# Mutating a minibinder against a helix-turn-helix protein

The target is a helix-turn-helix protein from Bacillota, possibly a single domain of it.

Target sequence: MSDIVIHLPLADYVQKVIDEKGLKLADVAKDSSLSEGYLDQIIRGLKSNPTRDEIICLAFGLKMNIPELYALMQIAGTPILSAGSRKDSIVYMTVTREMGLKRCMELLAECGEEFIILSNS

Starting binder sequence: MSEEEILARAVKKLAEIHEEIKNRDLSAKEAYDIAKKQLLEFFPDADEEEKKLIEELAGRFAKMLVIGKAHDRIASGESPEEQ

Computed backbone of the complex, before any changes:
Amino acid sequence: MSDIVIHLPLADYVQKVIDEKGLKLADVAKDSSLSEGYLDQIIRGLKSNPTRDEIICLAFGLKMNIPELYALMQIAGTPILSAGSRKDSIVYMTVTREMGLKRCMELLAECGEEFIILSNS
Amino acid sequence: MSEEEILARAVKKLAEIHEEIKNRDLSAKEAYDIAKKQLLEFFPDADEEEKKLIEELAGRFAKMLVIGKAHDRIASGESPEEQ
């Protein structure tokens, strides 16, 4: 028997987090390595299916902790971080220690991992 | 050594430890003890504050592994009738 799933639209959740944390769209774009135009499409509900890696990058720009990241990933319909993934363990550690996306990307690269971002920023 | 340098080096070391233990059936304490031991060996000159950071990182790592494995099993598992 499947559970009833209550989920917020991605756009509404992202806007809520931006408002609650007092973030500026330009700073979110910079810190997520996503363009302001792309973020605007997400916030306006015009982009419904960002990739998992884009969602992770967005979480860094939104200054999310682990519970917020997992909520974002679940709302977006992507799998949360996996215990079986070296890439995901690096993401987890860098999120929980607030190291930022740039540092996370550097550490991933040093371990032979990377984010795959199809959108341009 | 700065906190930022310890964090970066520790995250890389934990990625190596992760590859070594990810398929083992470990308790939270066992994962913590393994991570803590290997991190302390990796940072032999750590002072008391640095050791506290290392222990915190080992704890977060162990939590990620144990909670993540439980979540992965539920997401992939098929046994509502067994519960």

All structures and binding outcomes described here are computed predictions, not measurements.

## L57M

Leu57, in the binder's third helix, rests against the target's Met93 and Arg97. What happens when it becomes methionine?

Computed binding goes up sharply, and this mutant becomes the working design. Met57 touches only Met93 of the two, while the binder's Val11 gains contact with the target's Met99. An unbranched, flexible side chain may fit around Met93 more easily than leucine, letting the neighboring helix settle too.

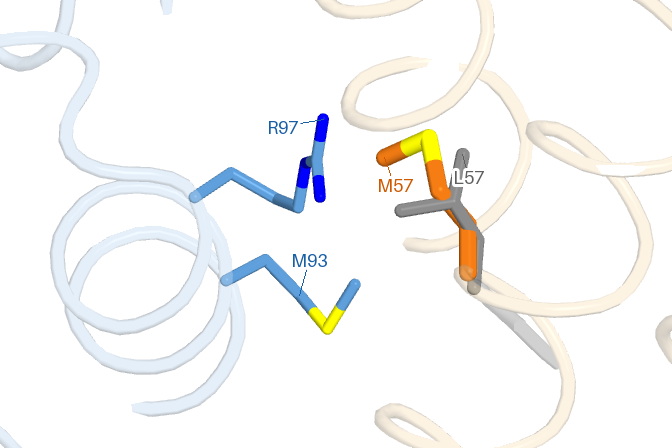
L57M is shown beside the target's Met93 and Arg97, with the old side chain in gray, the new one in orange and target residues in blue. These views use one predicted model apiece and draw its polar contacts as dashes; a bond that most other predictions lack is treated as absent in the text.

## L7V

In the binder's first helix, Leu7 lies against the target's Arg97 and Met99. How does the shorter valine fare here?

The mutation is predicted to be very harmful, so Leu7 stays. Val7 still reaches both residues, but the binder's Val11 loses the target's Met99, and its Arg60 no longer rests on the target's Arg97. Leucine's extra length probably helps keep this patch closely filled.

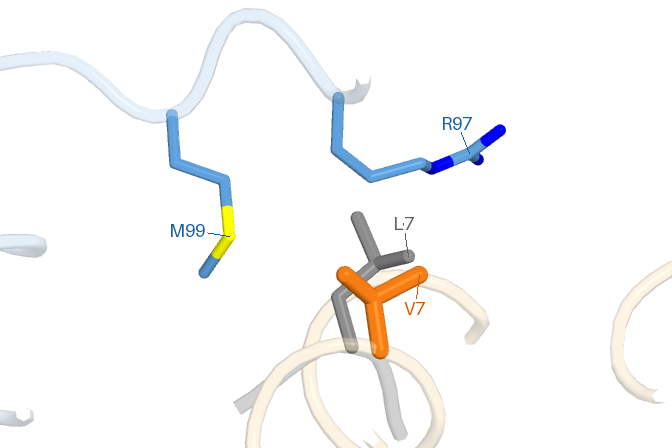
L7V is shown with the target's Arg97 and Met99.

## H18N

His18, further along the first helix, hydrogen bonds to the backbone of the target's Ala83 and lies against Gly84, Ser85 and Ser89. What does asparagine do in its place?

Computed binding goes down, and the working design keeps His18. Asn18 preserves the hydrogen bond but gives up the other contacts. The binder makes some new ones elsewhere, yet its Asp72 loses a hydrogen bond to Ala83 and its Val11 loses Met99. The histidine ring seems to matter for the surface it covers, which a small amide cannot match.

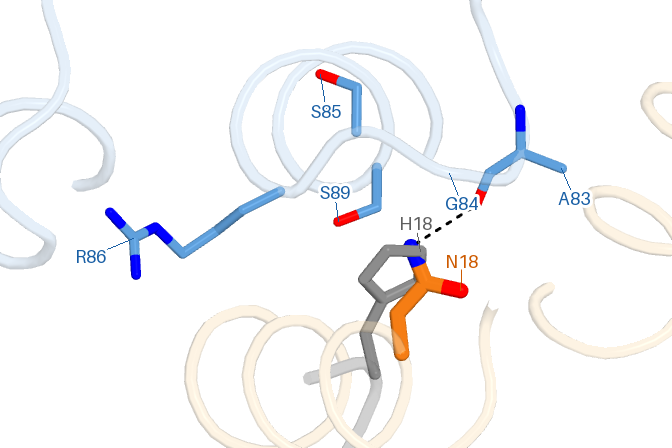
H18N is shown with the target's Ala83, Gly84, Ser85, Arg86 and Ser89.

## A8S

The binder's Ala8, in the first helix, only grazes the target's Met99, Arg103 and Leu107. What follows from adding a hydroxyl group to make serine?

This mutation is predicted to be helpful and joins Met57 in the working design. Ser8 grazes the same residues, so the contacts do not explain the gain. A small polar group may simply suit the surroundings of the charged Arg103.

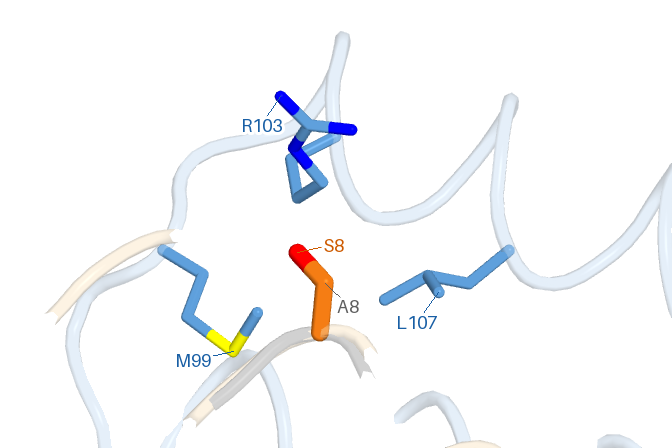
A8S is shown with the target's Met99, Arg103 and Leu107.

## V11I

Val11 projects from the binder's first helix into a nonpolar patch formed by the target's Ile90, Met93, Met99 and Leu107. How does isoleucine, one carbon larger, compare?

Computed binding goes down steeply, and Val11 is retained. Ile11 keeps those contacts and also reaches the target's Thr94. In the binder's third helix, however, Arg60 loses a hydrogen bond to the target's Thr96, and Phe61 comes away from Met93. Valine probably fills the space already, so extra bulk may prop the surfaces apart.

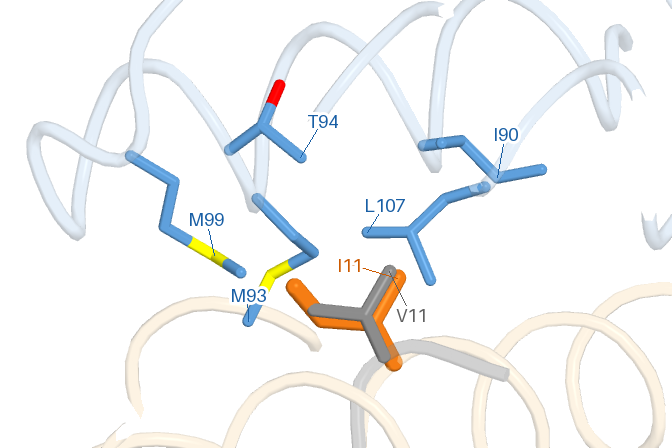
V11I is shown with the target's Ile90, Met93, Thr94, Met99 and Leu107.

## L7V with Ser8 present

The binder's Leu7 still contacts the target's Arg97 and Met99, but now has serine as its neighbor. What does valine do in this setting?

Once again it is predicted to be very harmful, and leucine remains. Val7 touches the same residues, and the binder's Lys69 gains the target's Ala83. However, the binder's Val11, Arg60 and Phe61 lose interactions with the target's Met99, Thr96 and Met93, respectively. Both valine mutants lose the Val11 contact, suggesting that Leu7 supports the packing around it.

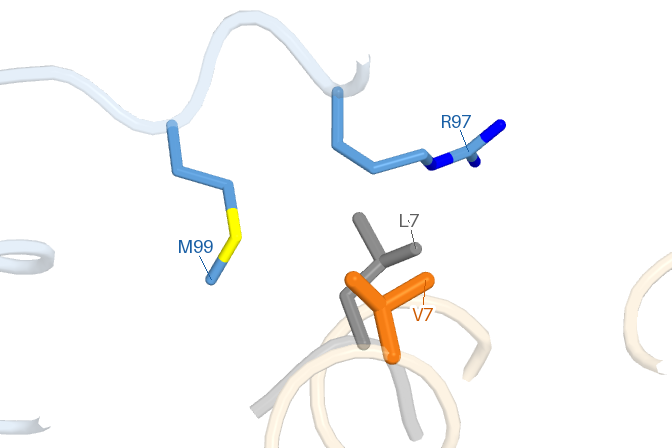
L7V in the Ser8 design is shown with the target's Arg97 and Met99.

## M57F

The binder's Met57 sits against the target's Met93. What is the effect of an aromatic phenylalanine here?

Computed binding goes down a long way, so the mutant is set aside. The prediction gives no reliable placement of the binder, leaving no contacts to interpret. A rigid ring may be too bulky for a space that accommodates methionine.

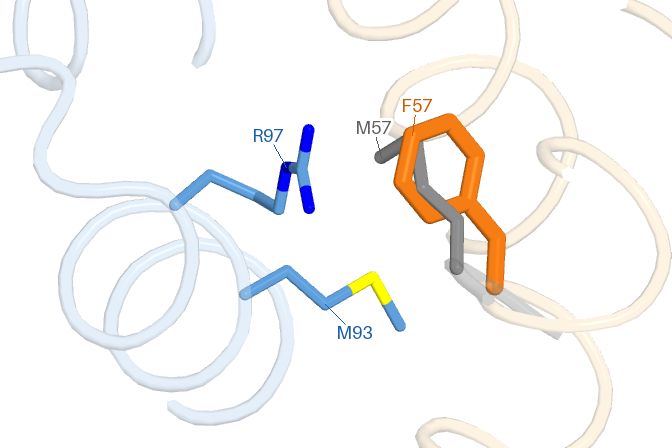
M57F is shown with the target's Met93 and Arg97.

## M57Q

Glutamine is about as long as methionine but ends in a polar amide. What happens when it replaces the binder's Met57 against the target's Met93?

This change is also predicted to be very harmful, and Met57 stays. The binder's position is again too uncertain to describe. Length alone appears insufficient, perhaps because an amide sheds water beside Met93 without finding hydrogen-bond partners.

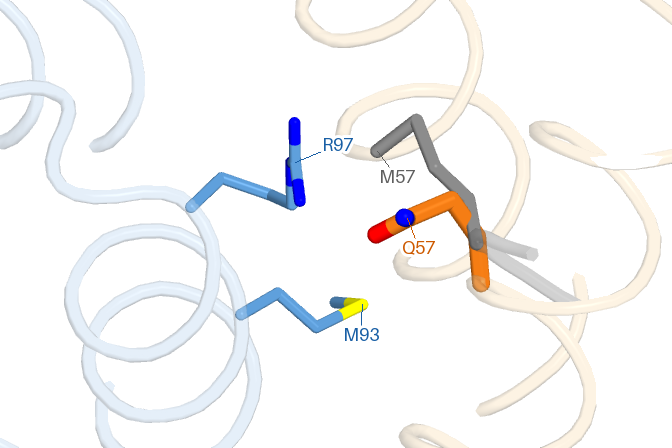
M57Q is shown with the target's Met93 and Arg97.

## M57V

Valine is nonpolar, short and branched. How does it perform in place of the binder's Met57, which contacts the target's Met93?

Computed binding goes down heavily, leaving the working design as it was. Val57 hardly reaches Met93, and the binder's Arg60 loses a hydrogen bond to the target's Thr96. Taken together, the variants suggest that position 57 needs reach, flexibility and nonpolar character, which methionine combines better than leucine, phenylalanine, glutamine or valine.

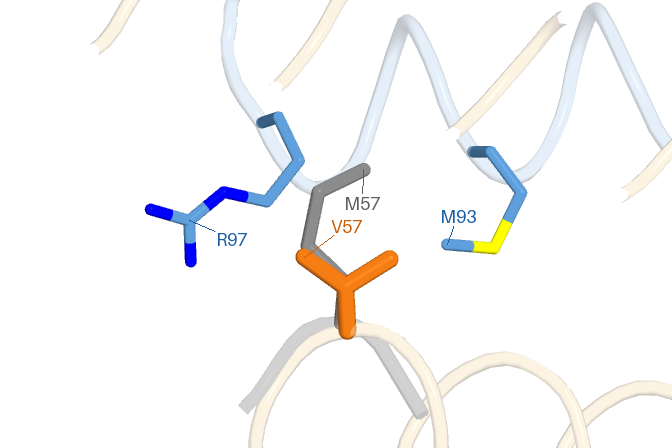
M57V is shown with the target's Met93 and Arg97.

## M64F

Met64, in the binder's third helix, touches the target's Ser89 and Tyr92. What comes of exchanging it for phenylalanine?

The exchange is predicted to be helpful, and Phe64 is carried forward with Ser8 and Met57. The ring keeps both contacts and extends to the target's Ser82, Ala83 and Asp88, although the binder's Phe61 loses Met93. A broad, flat side chain probably covers this junction of loop and helix more fully.

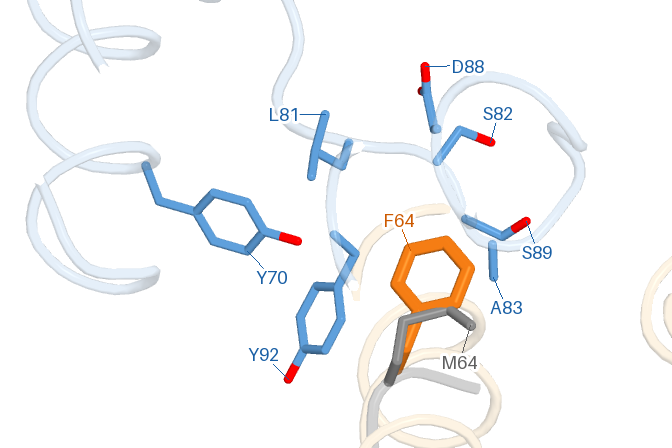
M64F is shown with target residues including Ser82, Ala83, Asp88, Ser89 and Tyr92.

## A15E

Ala15, in the binder's first helix, nestles against the target's Arg86 and Ile90. What does a negatively charged glutamate do here?

Computed binding goes down, so alanine is kept. Glu15 retains both contacts and forms a salt bridge with Arg86. Meanwhile the binder's Met57 gains the target's Arg97, but its Arg60 loses both that contact and a hydrogen bond to the Thr96 backbone. The salt bridge may not repay the cost of fitting a larger, charged group beside nonpolar Ile90.

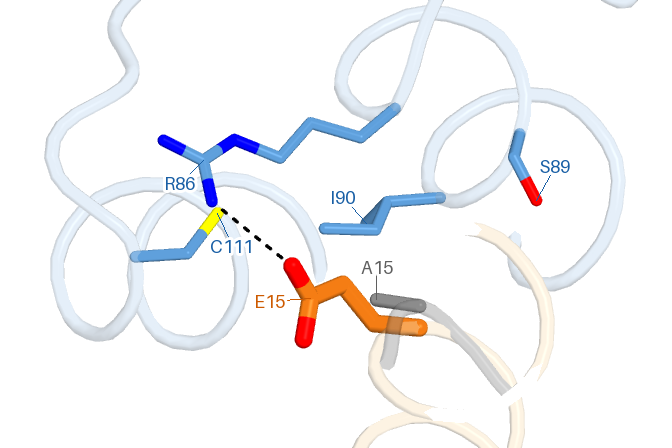
A15E is shown with the target's Arg86, Ser89, Ile90 and Cys111.

## A28G

Ala28 belongs to the binder's second helix and makes no consistent contact with the target. What happens when it becomes glycine?

The mutation is predicted to be harmless, but offers no gain and is not adopted. Gly28 is equally out of contact. Glycine tends to weaken helices, though any such cost does not show in this outcome.

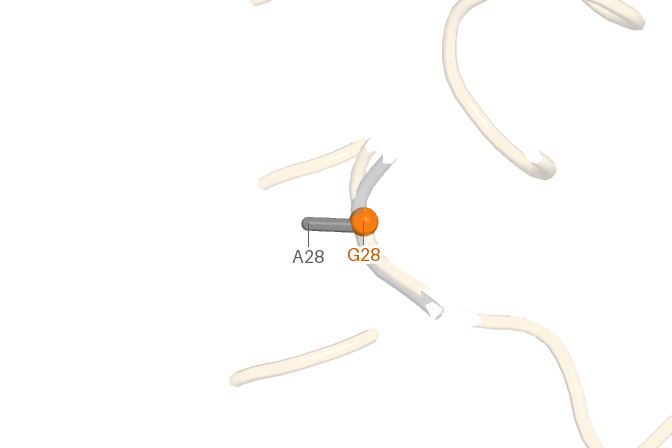
A28G is shown, with no target residue near enough to be drawn.

## F64I

The binder's Phe64 spans the target's Ser82, Ala83, Asp88, Ser89 and Tyr92. How does isoleucine, also nonpolar, compare?

Computed binding goes down drastically, and Phe64 remains. No dependable arrangement of the complex emerges, so the reason is tentative. Isoleucine branches close to the backbone and may lack the reach that methionine and, better still, phenylalanine provide.

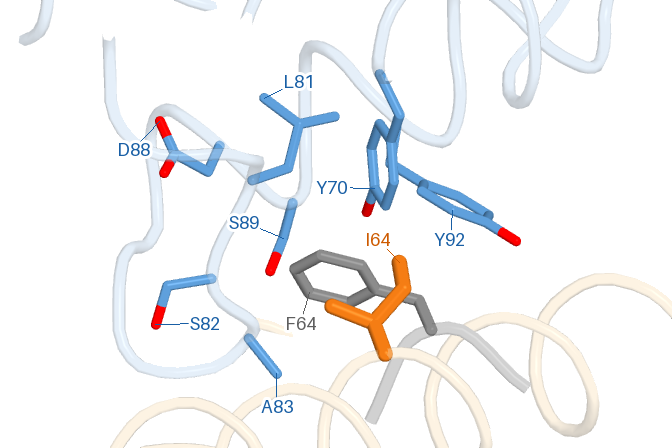
F64I is shown with target residues including Ser82, Ala83, Asp88, Ser89 and Tyr92.

## I6F

Ile6 is in the binder's first helix but has no lasting contact with the target. What difference does phenylalanine make?

Computed binding is about the same, and the working design keeps Ile6. Phe6 does not engage the target either. The binder's Met57 and Phe64 pick up the target's Arg97 and Leu81, respectively, while its Arg60 loses its hydrogen bonds to Thr96 and moves away from the like charge of Arg97. These shifts may offset each other, and they caution against blaming earlier setbacks on the Thr96 bonds alone.

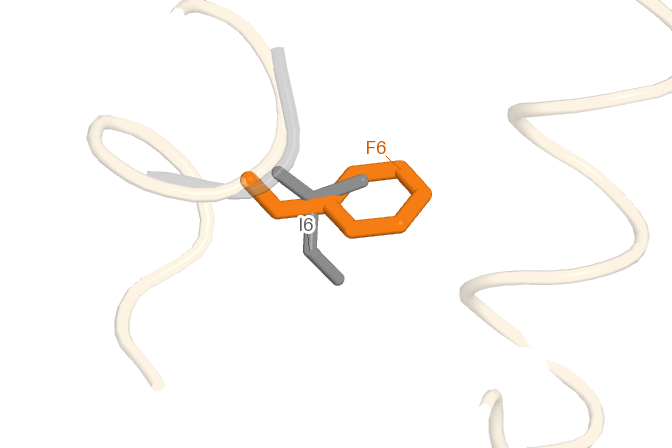
I6F is shown, with no target residue within drawing range.

## K12I

Lys12, in the binder's first helix, lies along the target's Leu107 and Glu110 and forms a salt bridge with the latter. What happens with uncharged isoleucine?

This mutation is predicted to be harmless, with no advantage to displace Lys12. Ile12 keeps Leu107 but loses Glu110 entirely. The salt bridge may contribute little, as is common for charge pairs exposed to water.

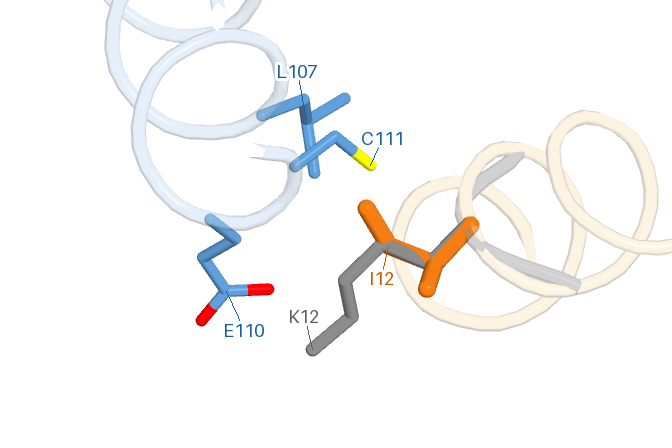
K12I is shown with the target's Leu107, Glu110 and Cys111.

## K63T

The binder's Lys63, in the third helix, just brushes the target's Tyr92. What is the effect of a shorter, neutral threonine?

Computed binding hardly moves, and lysine stays. Thr63 brushes Tyr92 just as lightly, suggesting that neither length nor charge matters much at this fringe position.

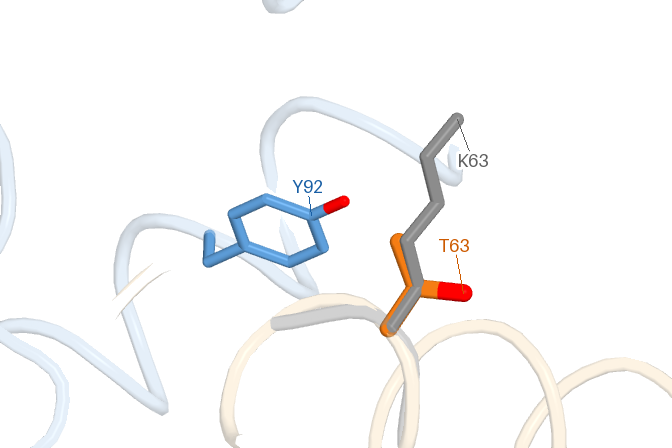
K63T is shown with the target's Tyr92.

## L53V

Leu53, also in the binder's third helix, makes only glancing contact with the target's Arg97. How does valine fare here?

The change is predicted to be harmless, though it brings no benefit and is not kept. Val53 has the same faint contact. Shortening a leucine probably costs little here because, unlike Leu7, it is scarcely part of the interface.

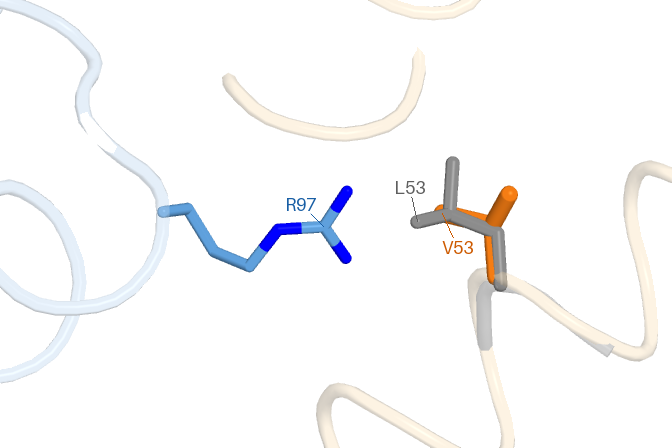
L53V is shown with the target's Arg97.

## The resulting design

The best design overall carries A8S, L57M and M64F. Its computed binding is far above that of the starting binder, and its interface is predicted with confidence. In this model the binder's Ser8 hydrogen bonds to the target's Arg103, a possible explanation for its benefit that was not apparent when it was introduced.

Final binder sequence: MSEEEILSRAVKKLAEIHEEIKNRDLSAKEAYDIAKKQLLEFFPDADEEEKKLIEEMAGRFAKFLVIGKAHDRIASGESPEEQ

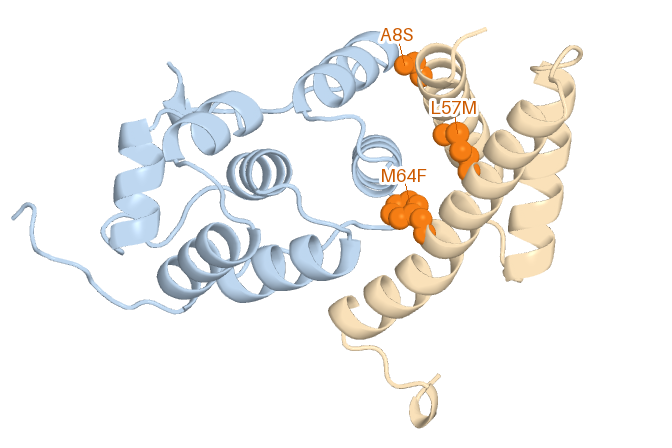
The whole final complex is shown with the target in pale blue, the binder in pale orange and the side chains that differ from the start as orange spheres.

## What this target wants from a binder

The predictions favor a close nonpolar fit between the binder's first and third helices and the target's surface around Ile90, Met93, Met99 and Leu107. On the binder, that means leucine's reach at position 7, a compact valine at 11, a small alanine at 15 and a flexible methionine at 57. Toward the target's loop from Ser82 to Ser85, they favor rings: histidine at 18, which also hydrogen bonds to the Ala83 backbone, and phenylalanine at 64, which extends to Tyr92. A small hydroxyl at binder position 8 suits the target's Arg103.

The binder's Glu3 and Glu56 pair with the target's Arg97, and its Asp72 hydrogen bonds to Ser82 and Ala83, but these binder residues were not mutated, so their importance is untested. Binder positions 6, 12, 28, 53 and 63 each tolerate the one substitution tried.

The predictions argue against shortening the binder's side chains at 7, 18, 57 or 64, adding bulk at 11, placing a ring or an amide at 57, and putting glutamate at 15. Here an added contact or salt bridge appears to be worth less than preserving the fit around it.